# Nanobody mutations against a lipoprotein

Target lipoprotein: MKKFAVVLSVPLLLSACAYFQKNPDAGEPVTDTTTQRSVNDVVACLTQVATSHNAAFKSTAIPQGQMLDFGDSNIIKVRSDNGATTYRFYAGKRHVNNLWIETAGKTCAP

Starting nanobody (the binder), numbered sequentially along the chain, as is the target: QVQLVESGGGLVQPGRSLRLSCAASGYTISDDLMAWYRQAPGKQRELVASILTEDLTAYADSVKGRFTISRDNGKNTVYLQMNSLKPEDTAVYYCNVRSKGYWGQGTQVTVSS

Predicted structure:
């Protein structure tokens, strides 16, 4: 139903009032940057890097882009925005085998 | 030419400590994800510890709380402080630049009475 805010659920203002925009990026990204590469090129790069670390991710469509789930709450969101691509990494549980994700943006979203 | 040289290994009794060093030359490691691996006889090489920054480190469960990885970028060197050593820590320890595939020759650590 339209009169309940956008994407539901869930909060608003501890400093803001209203809009719904349940912003799926409302968490605290550890990397928040912009690149001129397309969404598809960033995702292709991330696939190659993950493979080089014997890893994979689950990709889910989100508005204007993709959400990449590396497990243990490690999430990268990649979106087209005004002719560029935003890259946001939300760090989850760190393990010795997944710390490479911290550096993937330097490679894939320069 | 890139070279990583591990040192600090040796024979020690259980419960003692060792500090390993990995000095890099021909390549500046200051911005790289660095790792220590180990390989015991008859086993696959395993990742022990990783460091990106002084505040971004991670450890294998078998060594967490006993081992500490650190780096000194001014000396182009990575360290592994190994406390409370156990016989199962016996292995050759290797330093590695994760993104580049550069490896050292390894240093032997033997924990035995």
């Amino acid at each position: 139903m339209k009169k309940f805010a956008v994407v539901l659920s869930v909060p608003l203002l501890l400093s803001a009032c209203a809009y719904f925009q349940k912003n799926p990026d409302a968490g605290e990204p550890v990397t928040d940057t912009t690149t001129q590469r397309s969404v598809n090129d960033v995702v292709a790069c991330l696939t190659q890097v993950a493979t080089s670390h014997n890893a994979a991710f689950k990709s889910t469509a989100i508005p204007q882009g993709q959400m990449l789930d590396f497990g243990d709450s490690n999430i990268i969101k990649v979106r087209s925005d005004n002719g560029a691509t935003t890259y946001r990494f939300y760090a989850g549980k760190r393990h010795v085998n997944n710390l490479w994700i911290e550096t993937a943006g330097k490679t894939c979203a320069p | 030419q890139v070279q990583l040289v591990e040192s600090g290994g040796g024979l020690v009794q259980p419960g003692r400590s060792l500090r390993l060093s990995c000095a890099a030359s021909g390549y500046t490691i200051s911005d790289d994800l660095m790792a220590w691996y180990r390989q015991a006889p008859g086993k696959q090489r395993e990742l022990v510890a990783s460091i990106l920054t002084e505040d971004l480190t991670a450890y294998a469960d078998s060594v967490k709380g006993r081992f500490t990885i650190s780096r000194d970028n001014g000396k182009n060197t990575v360290y592994l402080q190994m406390n409370s050593l156990k016989p199962e820590d016996t292995a050759v320890y290797y330093c590695n630049v994760r993104s580049k595939g550069y490896w050292g020759q390894g240093t032997q650590v033997t924990v035995s009475s």

All structures and effects described here were computed from models of the interface, not measured.

## S50A

The S50A mutation in CDR2 left predicted binding unchanged. Binder Ser50 made only marginal contact with target Val96 and Leu99, and alanine did the same. The serine hydroxyl therefore appeared to contribute little beside these nonpolar side chains. The starting design remained the parent sequence.

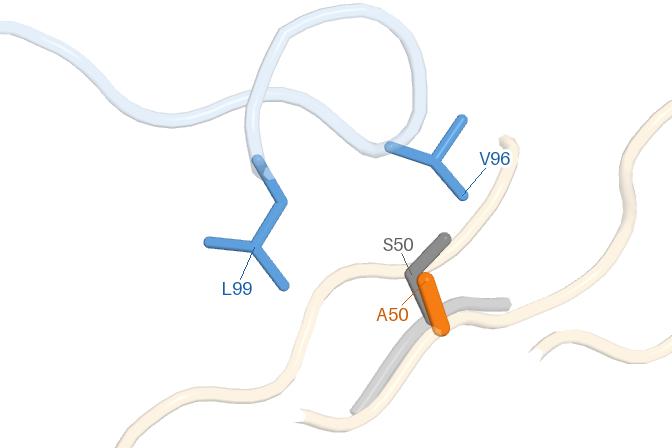
S50A near target Val96 and Leu99, with the old side chain in gray, the new one in orange and target residues in blue. The close-ups each come from a single predicted structure, whose polar contacts are dashed; only those that persist from model to model count as bonds in the text.

## E54D and G101D

Combining E54D in CDR2 with G101D in CDR3 produced a large predicted loss. Neither binder Glu54 nor Gly101 had been in steady contact with the target, yet the mutant could not be placed on it with confidence. The contacts did not explain this, although replacing a flexible glycine may have strained CDR3. Both mutations were discarded.

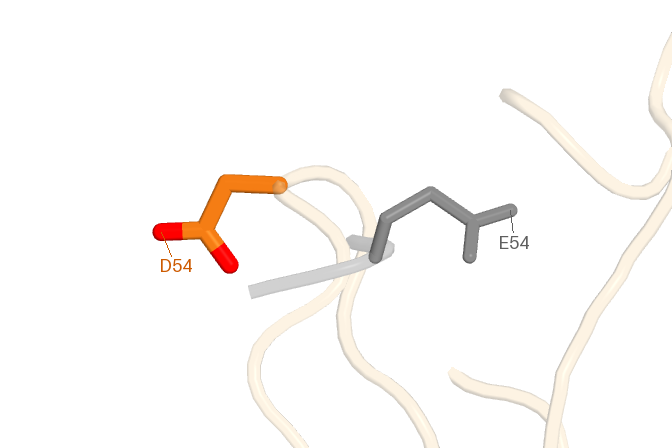
E54D, with the mutant laid onto the parent's pose and no target residue close enough to draw.

## D31Q and T57V

With D31Q in CDR1 and T57V in CDR2, predicted binding was about the same. Binder Gln31 grazed target Lys106, where aspartate had made no steady contact, and Val57 brushed target Leu99 as threonine had. Packing against target Glu102 passed from binder Leu56 to Leu52. These small shifts brought no net benefit, and the parent sequence was retained.

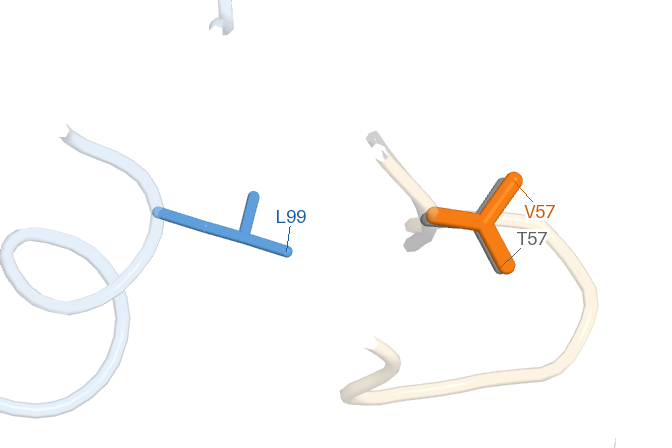
T57V beside target Leu99.

## A58L and Y59R

The CDR2 mutant carrying A58L and Y59R was predicted to bind far more weakly and was not kept. Binder Ala58 had rested against His95 and Val96 in a target loop, while Tyr59 lay at the edge of Val96. No reliable binding mode emerged for the mutant. Leucine may have been too large for the space alanine occupied, but its effect could not be separated from that of the new arginine.

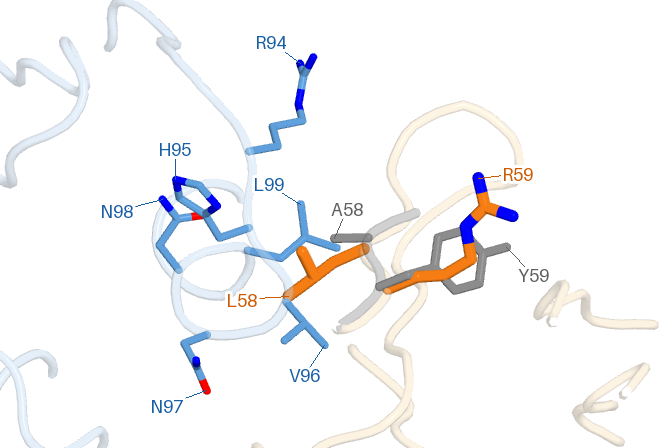
A58L and Y59R laid onto the parent's pose, with the target stretch from Arg94 to Leu99.

## S50R and A58S

S50R and A58S together sharply reduced predicted binding. In the parent sequence, both binder positions were near target Val96, with Ser50 also close to Leu99 and Ala58 against His95. The mutant's placement was uncertain. A long, charged arginine or an added hydroxyl could each be a poor match for this largely nonpolar patch. Neither mutation was carried forward.

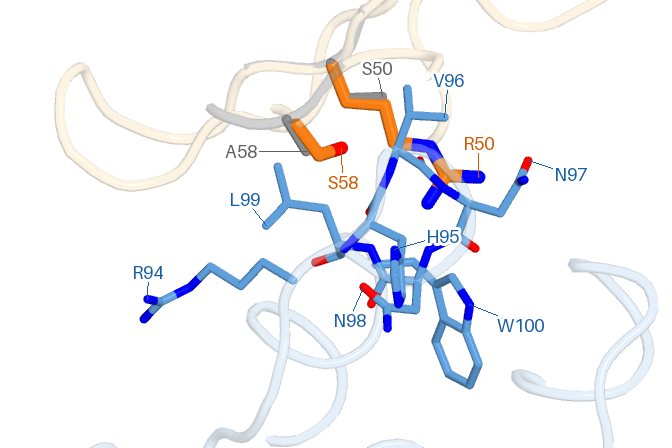
S50R and A58S laid onto the parent's pose, with the target stretch from Arg94 to Trp100.

## T53S and R98I

The pair T53S in CDR2 and R98I in CDR3 gave a predicted gain. Binder position 53 had no steady target contact as either threonine or serine. Binder Arg98 had hydrogen-bonded to target His53, whereas isoleucine only grazed it, so that bond was evidently dispensable. Removing a partly buried charge might have been favorable, but the contacts offered no clear explanation and neither mutation was tested alone. This mutant became the parent sequence.

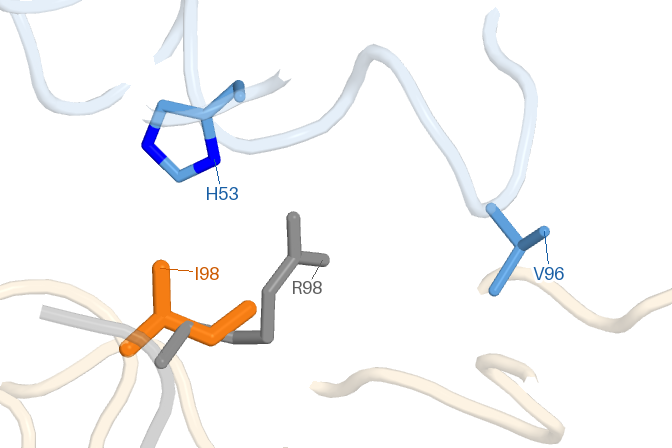
R98I with target His53 and Val96.

## I98S

On its own, I98S was predicted to weaken binding. Binder Ser98 kept the faint contact with target His53, and binder Leu52 gained packing against target Glu102, so no lost contact accounted for the result. Isoleucine may have shielded the neighboring surface or supported CDR3 better than a small polar residue could. Ile98 was retained.

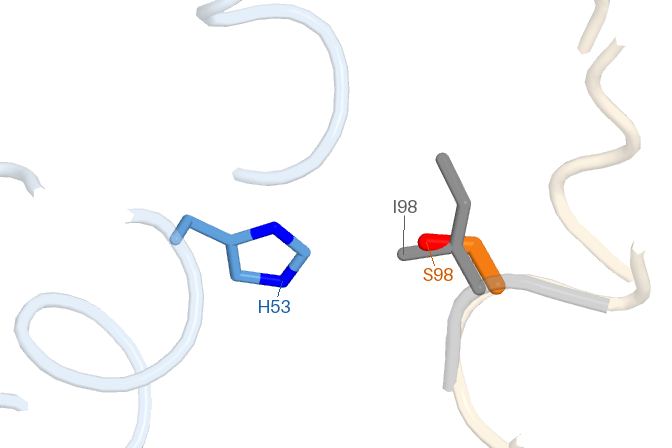
I98S beside target His53.

## S99D

The CDR3 mutation S99D brought a large predicted gain. Binder Ser99 had made no steady contact, but aspartate both hydrogen-bonded to target His53 and packed against it. A carboxylate is a strong acceptor for a histidine ring NH, and it extends farther than a serine hydroxyl. Binder Asp31 also formed a backbone hydrogen bond with target Lys106, suggesting that the nanobody had settled more closely against the target helices. The mutant was adopted as the parent sequence.

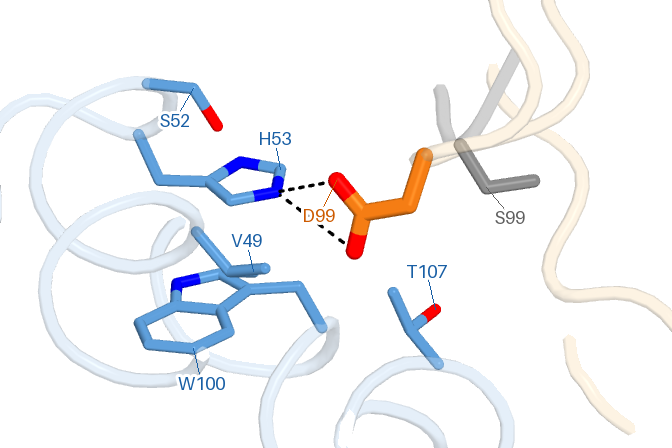
S99D with target Val49, Ser52, His53, Trp100 and Thr107.

## L56V and D99N

Predicted binding fell when L56V in CDR2 was combined with D99N. Binder Val56 preserved the contacts of leucine with target Arg94, Leu99 and Glu102. Binder Asn99 still hydrogen-bonded to target His53 but no longer packed against it, and the backbone bond between binder Asp31 and target Lys106 disappeared. The neutral amide may have held the histidine less firmly, although this pair alone could not establish that. The parent sequence was kept.

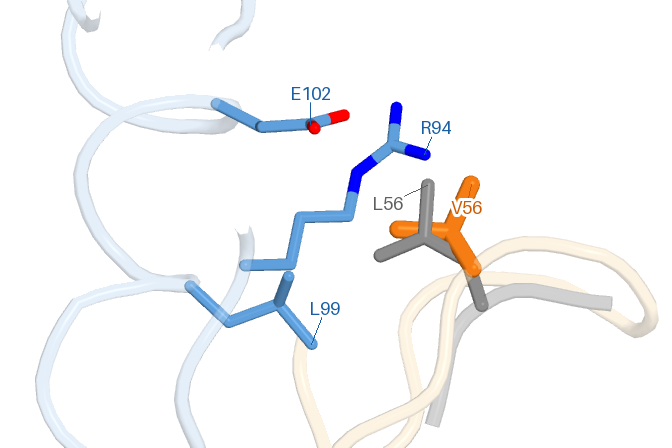
L56V with target Arg94, Leu99 and Glu102.

## Y59G and D99S

A mutant with Y59G and D99S was predicted to bind much more weakly and was discarded. Returning binder position 99 to serine removed both the hydrogen bond and the packing with target His53, along with the link from binder Asp31 to target Lys106. New contact between binder Leu52 and target Glu102 did not compensate. Binder Gly59 remained marginally in touch with target Val96. Reversal of S99D was probably a major cause, though losing the tyrosine ring could also have loosened CDR2.

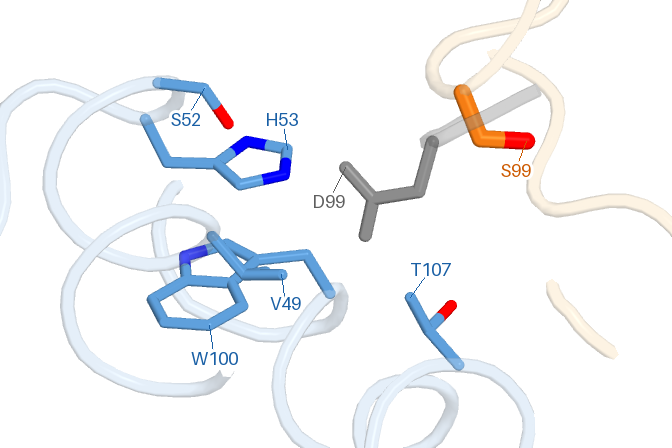
D99S with target Val49, Ser52, His53, Trp100 and Thr107.

## S50A and T57L

Together, S50A and T57L improved predicted binding. The contacts hardly changed: binder Ala50 lightly touched target Val96 and Leu99, and binder Leu57 lightly touched Leu99. Both mutations removed a hydroxyl near nonpolar target residues, which may have made the surface easier to bury. S50A alone had been neutral in the starting design, hinting at a role for Leu57 or the combination, but T57L was not isolated. Both mutations entered the parent sequence.

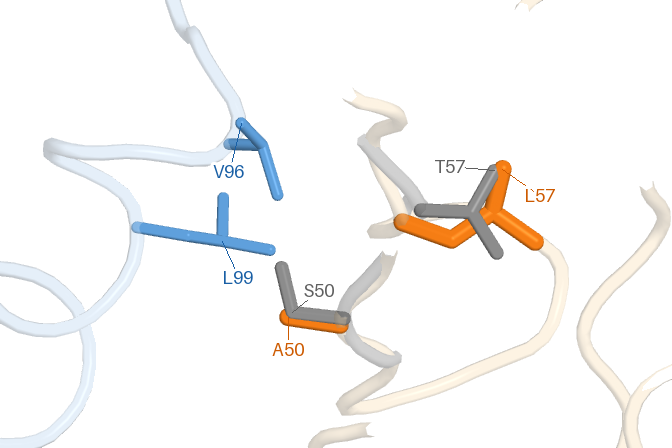
S50A and T57L near target Val96 and Leu99.

## L56V

Introduced alone, L56V made no appreciable difference to predicted binding. Binder Val56 still lay against target Arg94, Leu99 and Glu102, so the shorter hydrophobic side chain appeared sufficient. Binder Ile98, which packed against target His53 in this parent sequence, lost that packing without evident cost. The result pointed to D99N as the likelier cause of the earlier loss with L56V and D99N. Leu56 stayed in place.

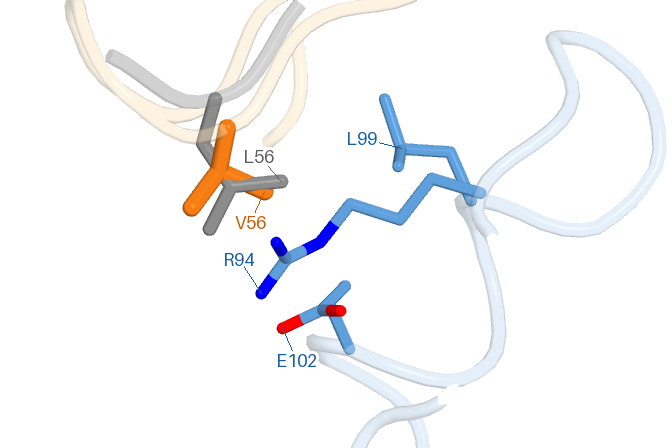
L56V beside target Arg94, Leu99 and Glu102.

## L33I and D99L

L33I in CDR1, paired with D99L, caused a large predicted loss. Binder Ile33 maintained the contacts with target Leu99 and Trp100 and added Thr103. Binder Leu99 lay against target His53 and Ala104 but could not form the hydrogen bond, and binder Ile98 lost its packing with His53. Extra nonpolar contact apparently did not replace the polar interaction of aspartate, although a cost from the branched isoleucine could not be excluded. Neither mutation was kept.

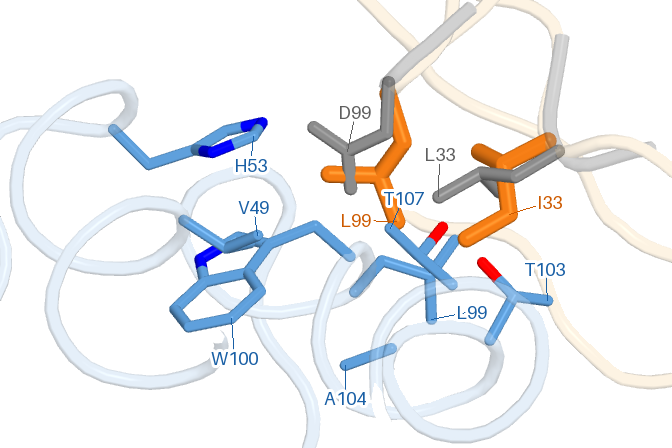
D99L and L33I with target residues including His53, Leu99, Trp100, Thr103 and Ala104.

## L57Y and A58Q

The adjacent mutations L57Y and A58Q greatly reduced predicted binding and were dropped. Binder Leu57 had skimmed target Leu99, and Ala58 had fitted against target His95 and Val96. With both side chains enlarged, the model gave no dependable arrangement of the complex. Leucine, serine and glutamine at binder position 58 had all accompanied such a result. This suggested a preference for a small nonpolar residue, although each came with a second mutation.

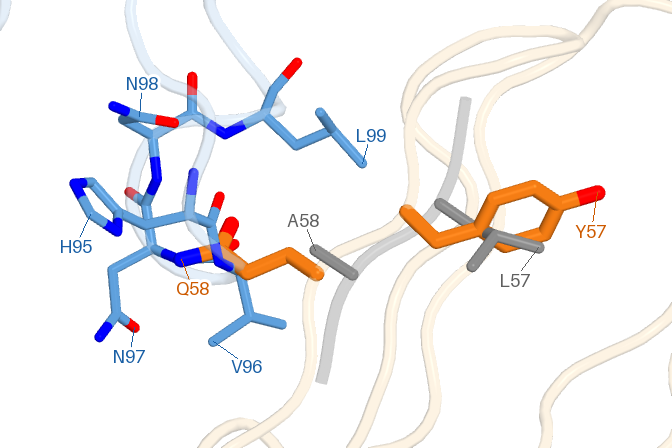
A58Q and L57Y laid onto the parent's pose, with the target stretch from His95 to Leu99.

## L52W

The CDR2 mutant L52W was predicted to bind more weakly. Binder Trp52 kept the contact of leucine with target Thr103 and extended to Lys106. Binder Asp31 exchanged its backbone hydrogen bond with Lys106 for a salt bridge, while binder Ile98 lost its packing against target His53. The bulky indole may have shifted the fit along the helix at a cost greater than the value of the new contacts. Leu52 was retained.

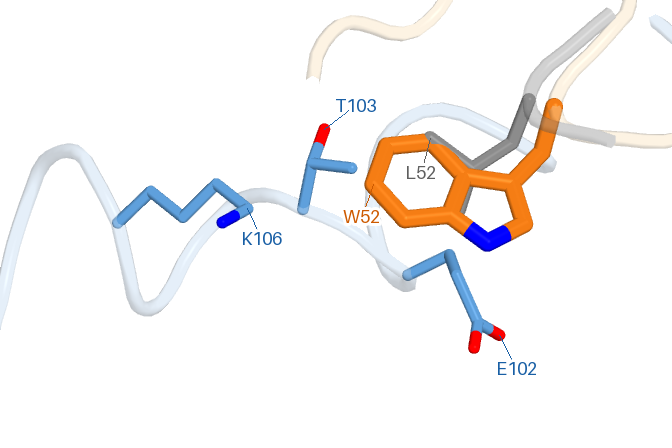
L52W with target Glu102, Thr103 and Lys106.

## A50S and L56R

A predicted loss followed the combination of A50S and L56R. Binder Ser50 made the same light contacts as alanine. Binder Arg56 formed a salt bridge with target Glu102, but it also brought its positive charge close to target Arg94 and gave up the packing against target Leu99. Binder Ile98 again lost its packing with target His53. Because serine and alanine had earlier been interchangeable at position 50, repulsion and reduced hydrophobic contact at position 56 were the more plausible causes. The parent sequence was unchanged.

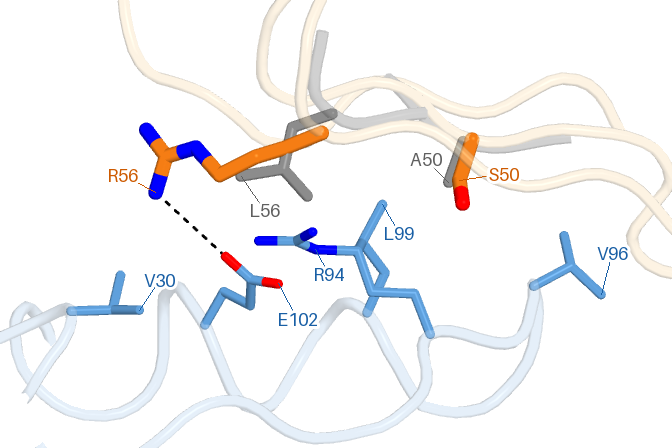
L56R and A50S with target Val30, Arg94, Val96, Leu99 and Glu102.

## L33H and Y59I

With L33H and Y59I, predicted binding was much weaker, and the mutant's position on the target was poorly defined. Binder Leu33 had nestled against target Leu99 and Trp100, a hydrophobic surface likely to suit leucine better than a polar imidazole. Binder Tyr59 had only brushed target Val96 but may have supported the fold of CDR2. The two effects could not be distinguished, and neither mutation was kept.

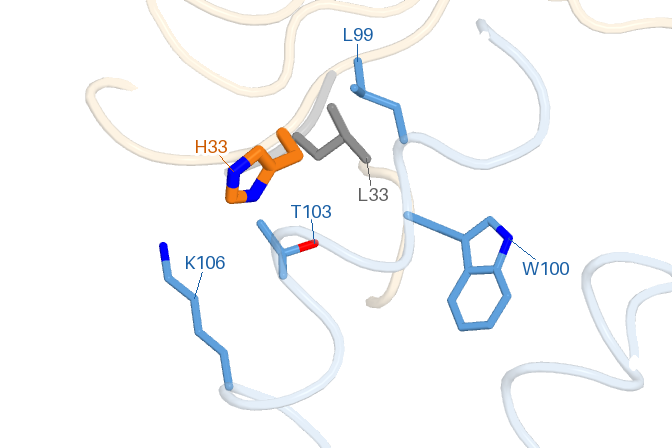
L33H laid onto the parent's pose, with target Leu99, Trp100, Thr103 and Lys106.

## Resulting sequence and target preferences

The best design carried S50A, T53S, T57L, R98I and S99D. It had a confidently modelled interface and was predicted to bind far more tightly than the starting nanobody.

Its sequence was: QVQLVESGGGLVQPGRSLRLSCAASGYTISDDLMAWYRQAPGKQRELVAAILSEDLLAYADSVKGRFTISRDNGKNTVYLQMNSLKPEDTAVYYCNVIDKGYWGQGTQVTVSS

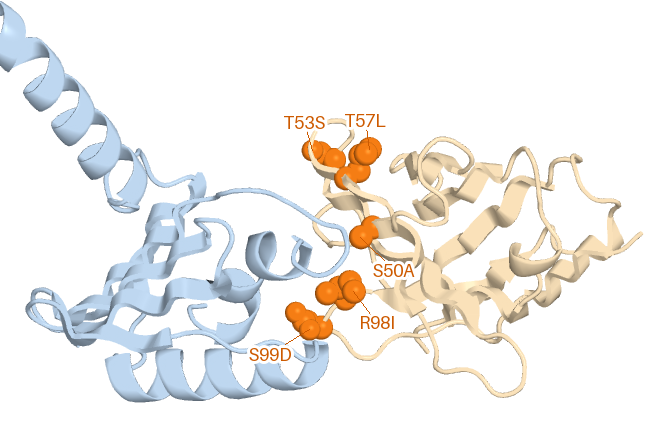
The whole final complex, with the target in pale blue, the binder in pale orange and side chains that differ from the start as orange spheres.

The predictions favored a largely hydrophobic binder surface with a well-placed polar anchor. The clearest preference was for aspartate at binder position 99, hydrogen-bonded to target His53 and accompanied by a backbone bond from binder Asp31 to target Lys106. Serine was much poorer at position 99, and mutants containing asparagine or leucine there also lost predicted binding. Next to it, binder Ile98 lay against target His53 and Trp100 and was preferred to serine.

The remaining interface was carried by small or medium aliphatic side chains. Binder Leu33 covered target Leu99 and Trp100, Leu52 met Thr103, framework Leu47 met Val96, and Ala58 fitted against His95 and Val96. Either leucine or valine served at binder position 56, against target Arg94, Leu99 and Glu102. Binder Ala50 and Leu57 were favored as a pair at the margin.

The predictions argued against tryptophan at binder position 52 and, less directly, against a positive charge at position 56 beside target Arg94. Double mutants also counselled caution with arginine at binder position 50, histidine at 33, larger or polar residues at 58, replacement of Tyr59, and the combination of E54D and G101D. Added contacts, even salt bridges, were not expected to help when they came at the expense of the existing fit.